Designing a nanobody against a snake venom snaclec

The target is the beta subunit of the snaclec GPIb-binding protein from the venom of Bothrops jararaca. The site is a mostly hydrophobic helical surface, with acidic residues at one end and strand and loop residues around it.

Target sequence: DCPSDWSPYGGHCYKLFKQRMNWADAENLCAQQRKESHLVSFHSSEEVDFLVLLTFPILGPDLYWTGLSNIWNGCSFEWSDGTKVNYNAWASESECVASKTTDNQWWSFPCTRLQYFVCEFQA

Starting nanobody, 116 residues: EVQLVESGGGLVQPGRSLTLSCAASGFTFSTYLTGWYRQAPGKQRELVAAILRSVNNYADSVKGRFTISRDNAKNSIYLQMNSLRPEDTALYYCAAWDKESNEEYWGQGTQVTVSS

Predicted complex (target, then binder):
Amino acid sequence: DCPSDWSPYGGHCYKLFKQRMNWADAENLCAQQRKESHLVSFHSSEEVDFLVLLTFPILGPDLYWTGLSNIWNGCSFEWSDGTKVNYNAWASESECVASKTTDNQWWSFPCTRLQYFVCEFQA
Amino acid sequence: EVQLVESGGGLVQPGRSLTLSCAASGFTFSTYLTGWYRQAPGKQRELVAAILRSVNNYADSVKGRFTISRDNAKNSIYLQMNSLRPEDTALYYCAAWDKESNEEYWGQGTQVTVSS
């Protein structure tokens, strides 16, 4: 079973946090709740509907952070001459994905933006 | 014209049950976010239960006691309220949200009073 202030669905527990945080702080706060807790991930339309029910009645039309981001560790750039990349001048910041409470359309924003968020863990 | 009409409220003793009904005209419940909110005197309106397609959610205070359901043939939603407590006393509203127009629709409310 889920803790009394968390909502059960599909073998998982979810909680909407009504504090606005940047993505990294939100993910860390989720992890502080439970060892295996993270920002929410979506894997079905039924789960999406549940998140609408969890969030919209409380926040109205708004956005909340999900666990999806392009904070990328899987690809490395290198110079063609083999030298190390130790100077960066990227034109854009990392993006993180928030979901809209009304229909769970996904919107990308700078990860430094403050948003509400939903944590999830497997019960 | 969209109309939501609640019924089924009344005065009941603690521990008893009530069923609230909400009939809609001017739109169809089956694909909309719909549900029940309540407002006790001097308090903010709060969600009680909601339904969207095949999923439901409930306020912590009513889990295990209240059940929301929808009858598509009658274009109605219901709230079965069991094991009623005095703190459930409130004006109960049926509500629906129209995704396309971003409008909320509310009924006028039905009073539930739980008194020993």

Numbering runs sequentially along each chain, without an antibody numbering scheme. Target residues are always marked as such, and all others belong to the binder. At the start, CDR2 lies along the helix around target D49 and L53, while L33 in CDR1 and W97 in CDR3 meet target F56. Every structure and effect described here is computed, not measured.

1. Q: How does predicted binding shift, if at all, with R53N+S54Y+W97N? A: It shifts downward. In the parent sequence, meaning the best design so far, R53 forms a salt bridge with target D49, S54 grazes target E46, and W97 rests on target F56 and T102. The variant cannot be placed reliably. Losing a charge pair and a large hydrophobic ring could explain the drop, but no single change can be blamed, and none is kept.

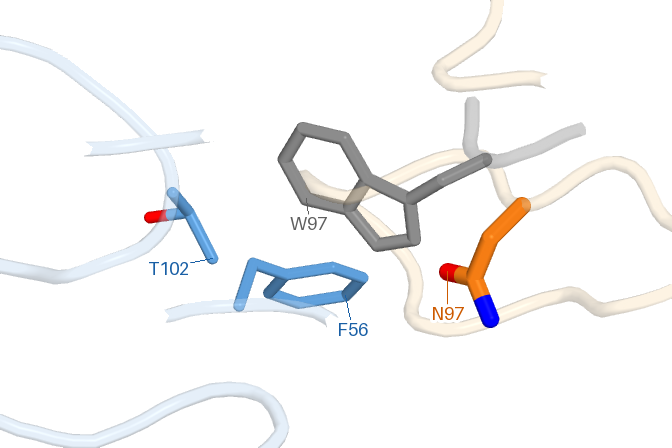
W97N near target F56 and T102, with the old side chain gray, the new one orange and target residues blue. Dashes in these pictures mark polar contacts in a single prediction; some don't hold up in repeat predictions, and the text doesn't count them.

2. Q: Does L52F+V55P+N57L lose affinity for the target? A: Yes, affinity is predicted to fall, so the parent sequence stays. The original three CDR2 side chains together cover target Y9, E46, D49, F50, V52 and L53. Their replacements add bulk and stiffen the loop, which may spoil its fit, though there is no dependable model of the complex to check.

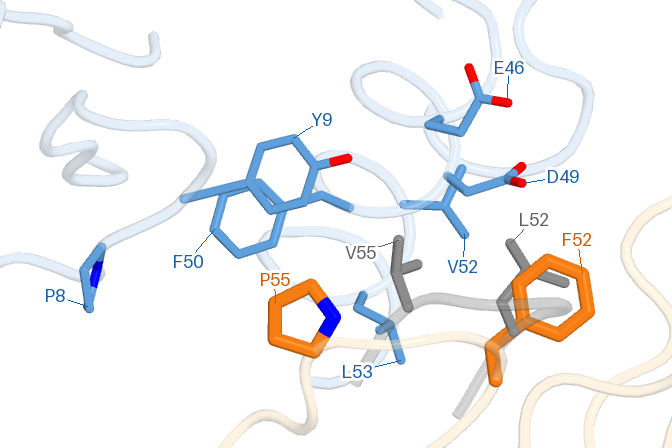
V55P and L52F beside target Y9, D49, F50, V52 and L53.

3. Q: Does L33I make this binder stickier? A: No, it is modelled as about equally sticky and is not adopted. Leucine in this CDR1 position touches target L53 and F56, whereas isoleucine touches target V52 and F56. Moving the side chain's branch seems to trade one hydrophobic contact for another.

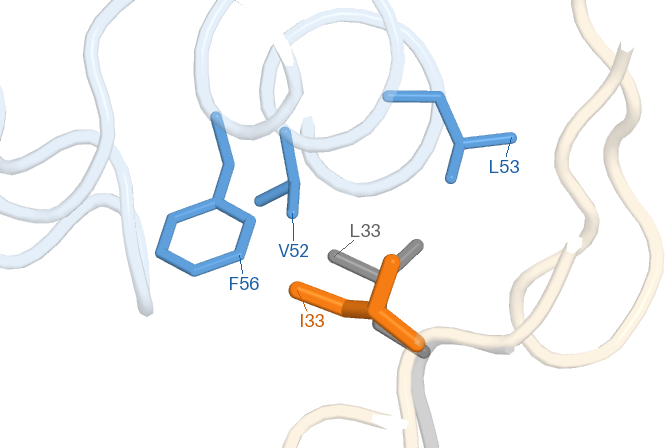
L33I beside target V52, L53 and F56.

4. Q: Say we put L52F alone into the binder. Gain, loss, or no real change? A: A predicted loss, and leucine stays. L52 sits against target D49, V52 and L53, while the phenylalanine variant finds no convincing placement. The larger, rigid ring may be hard to accommodate among its present neighbours.

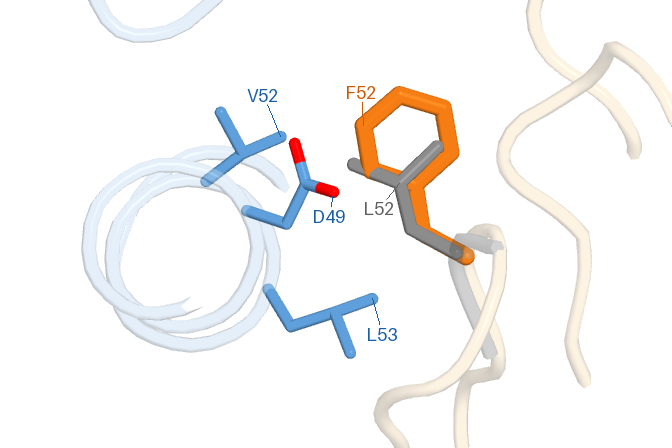
L52F beside target D49, V52 and L53.

5. Q: Would you estimate that W97M improves, impairs or maintains binding? A: It likely maintains predicted binding, and the parent sequence stands. Methionine keeps tryptophan's contact with target F56 but gives up target T102. Meanwhile K99 reaches target V52 and T102, hydrogen bonding to the latter's backbone, which may compensate. Position 97 apparently does not need a ring.

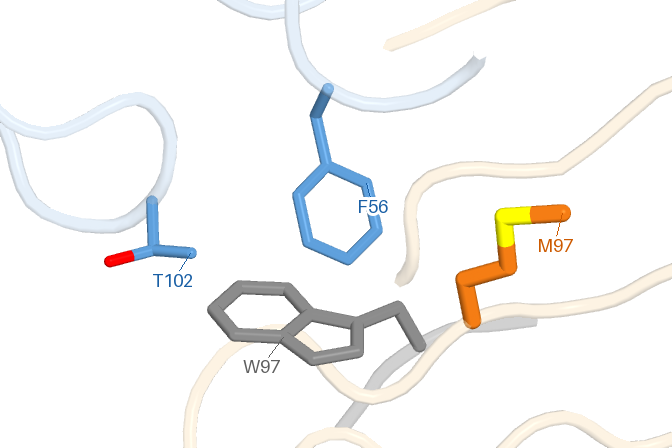
W97M beside target F56 and T102.

6. Q: Compared with the parent sequence, does N56V have improved binding? A: No, computed binding is on a par, and the change is dropped. Either side chain at this CDR2 position only brushes target F50 and L53, so a hydrophobic group probably has little to bury against. Elsewhere, W97 exchanges target T102 for target P61.

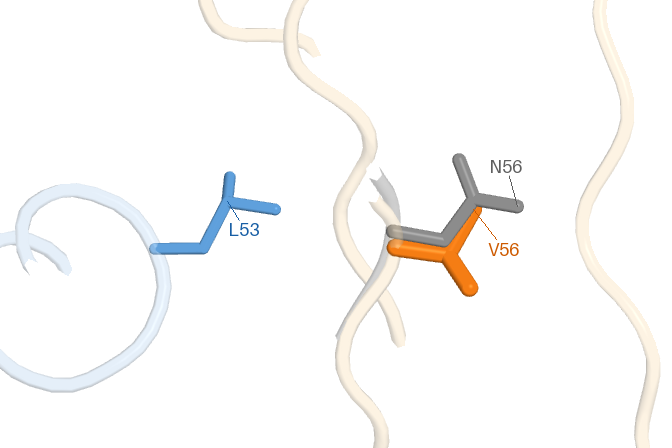
N56V near target L53.

7. Q: Which way, if any, does binding move with L52F+N57L+K99I? A: It moves upward in the prediction, giving a new parent sequence. F52 keeps leucine's partners, target D49, V52 and L53. L57 holds target F50 and L53, as asparagine does, and adds target L54. In CDR3, K99 merely skims target D103, whereas I99 settles on target T102. L33 also gains target V52, R53 leans on target D49, and framework D60 hydrogen bonds to the backbone of target D5. Broader hydrophobic coverage plausibly helps. Since L52F loses alone, and also alongside N57L and V55P, its value appears to depend on its company.

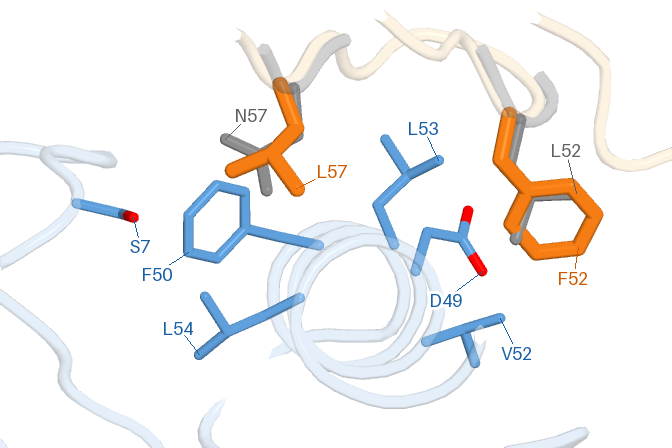
N57L and L52F beside target D49, F50, V52, L53 and L54.

8. Q: Does F52N+V55E+W97Y cost the binder affinity? A: No, predicted affinity is preserved, though the changes are not carried forward. N52 retains only target L53, and E55 keeps target Y9 and F50 while losing target D49 and L53. R53 and L57 lose some packing, and D60 its hydrogen bond. In return, Y97 touches target T102 as well as target F56, framework Y37 meets target P57 and hydrogen bonds to its backbone, and L47 reaches target I58. These gains may offset the thinner CDR2 contact.

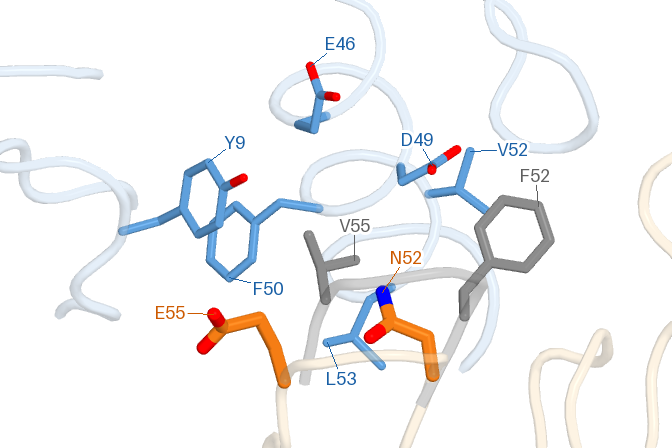
V55E and F52N beside target Y9, D49, F50, V52 and L53.

9. Q: Is the binder stickier with F52D+R53A+L57Y? A: No, it is predicted to be less sticky, and the parent sequence stays. The variant's placement is uncertain, so we reason from the old contacts. D52 would put a negative charge near target D49 just as A53 removes the salt bridge to it. Tyrosine may also crowd the spot where L57 meets target F50, L53 and L54.

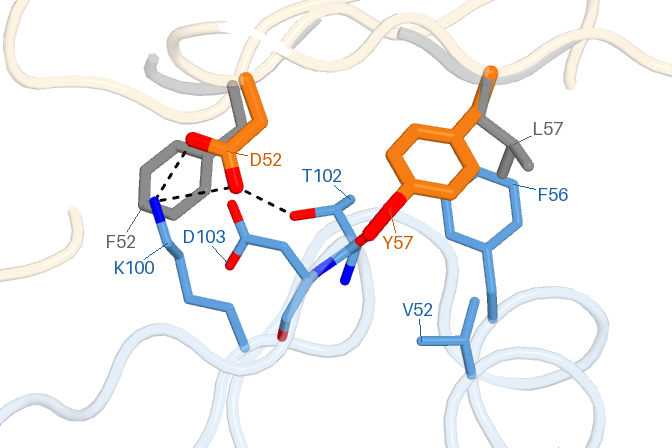
L57Y and F52D, with the old binder laid onto the new pose, and target V52, F56, K100, T102 and D103.

10. Q: Suppose we introduce W97L. Gain, loss, or no real change? A: A slight predicted gain, which is kept. Leucine lies against target F56 as tryptophan does, and I99 now reaches target V52. A smaller hydrophobic side chain may let CDR3 settle closer to the helix.

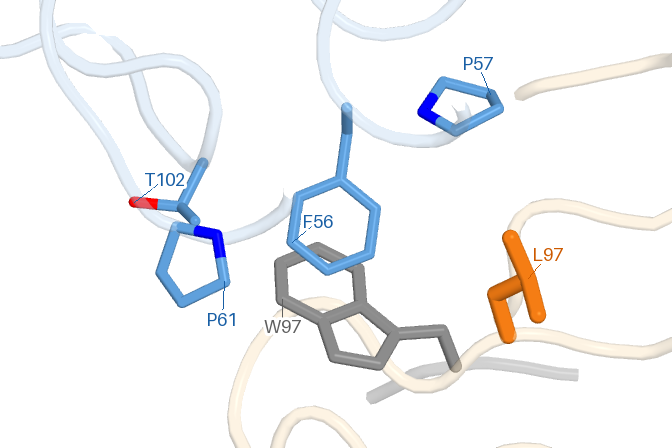
W97L with target F56, P57, P61 and T102.

11. Q: Should we expect V55P+N56T to improve, impair or maintain binding? A: It likely improves modelled binding, and both changes join the parent sequence. P55 keeps valine's contacts with target Y9, D49 and F50 but loses target L53, while T56 stays as peripheral as asparagine. The contacts do not explain the gain. Proline might steady a useful loop shape in this background, but it is also part of the loss in step 2 and is never tested alone.

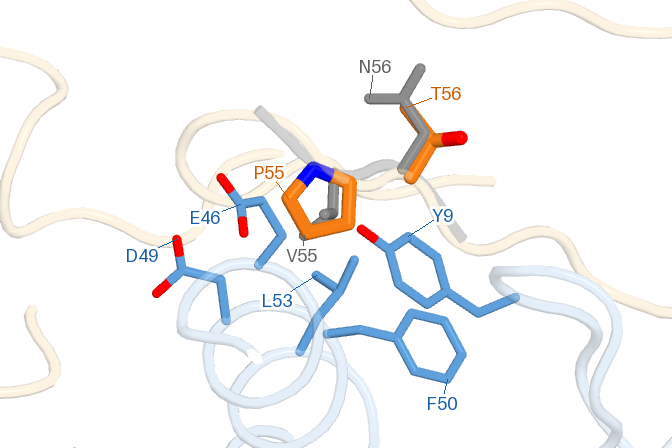
V55P and N56T beside target Y9, E46, D49, F50 and L53.

12. Q: Set against the parent sequence, does R53K+I99P bind better? A: No, predicted binding is level, and neither change is kept. Lysine preserves arginine's packing and salt bridge with target D49. Proline covers target V52, F56 and T102, just as isoleucine does. Each seems to supply the chemistry of the residue it replaces. A close approach between two negative charges, D60 and target D5, disappears without evident net benefit.

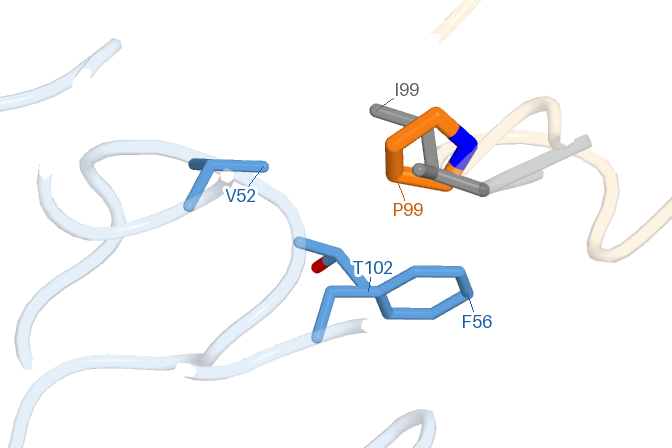
I99P beside target V52, F56 and T102.

13. Q: How does binding shift, if at all, with R53S+L57V+I99Y? A: The prediction shifts far downward, so the parent sequence stays. No trustworthy arrangement of the two proteins emerges. Serine cannot form the salt bridge to target D49, valine may fall short of target F50, L53 and L54, and tyrosine may be too large where I99 meets target V52, F56 and T102. Their shares of the loss cannot be separated.

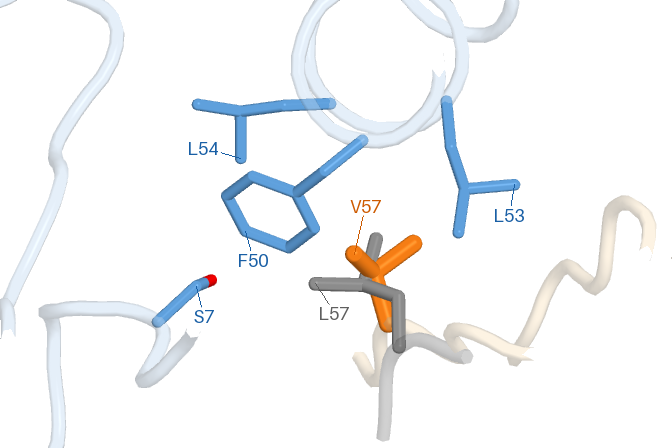
L57V with target S7, F50, L53 and L54.

14. Q: Does L33I, made in the current parent sequence, lose affinity? A: No, it gains predicted affinity and is kept. Isoleucine retains leucine's contacts with target L53, F56 and P57 and adds target V52, while N102 in CDR3 comes to rest on target F56. In step 3 the same change only swaps contacts. Here it adds to them, perhaps because the altered loops seat the binder differently.

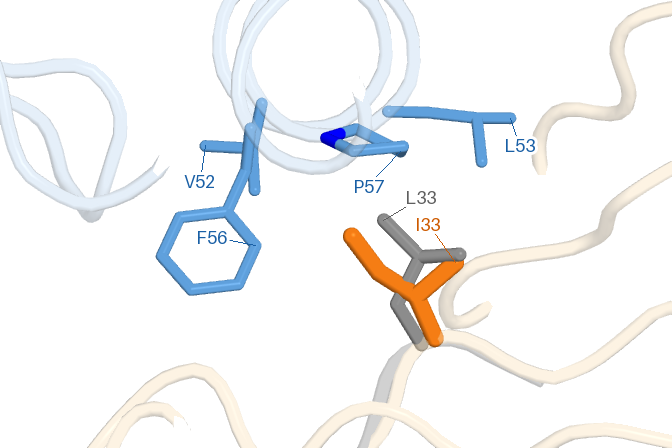
L33I beside target V52, L53, F56 and P57.

The best design carries L33I+L52F+V55P+N56T+N57L+W97L+K99I. It is predicted to bind far better than the start, with moderate confidence in its modelled interface.

Final sequence: EVQLVESGGGLVQPGRSLTLSCAASGFTFSTYITGWYRQAPGKQRELVAAIFRSPTLYADSVKGRFTISRDNAKNSIYLQMNSLRPEDTALYYCAALDIESNEEYWGQGTQVTVSS

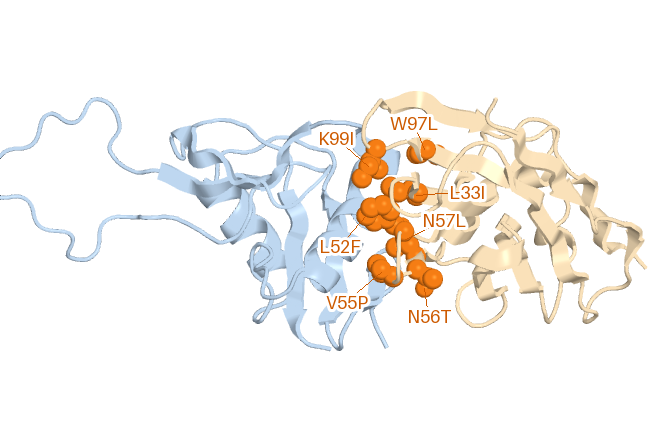
The final complex, with the target pale blue, the binder pale orange and side chains that differ from the start as orange spheres.

The predictions favor hydrophobic coverage of the target helix by all three CDRs. I33 spans target V52, L53, F56 and P57, while F52, P55 and L57 surround target L53 and its neighbours. Medium-sized nonpolar side chains at 97 and 99 suit target F56, although 97 also tolerates aromatics. They also favor a positive charge at 53, arginine or lysine, facing target D49. At the rim, framework D60 and K63 hydrogen bond to the stretch from target S4 to W6, and position 56 hardly touches the target.

The predictions argue against removing the charge at 53, since every variant that does so fares worse, though always with other changes present. Aspartate at 52, tyrosine or valine at 57, asparagine at 97 and tyrosine at 54 or 99 occur in those same variants and deserve similar caution. Finally, they favor judging each side chain with its neighbours: F52 and I33 both belong to the best design, yet neither improves the starting sequence alone.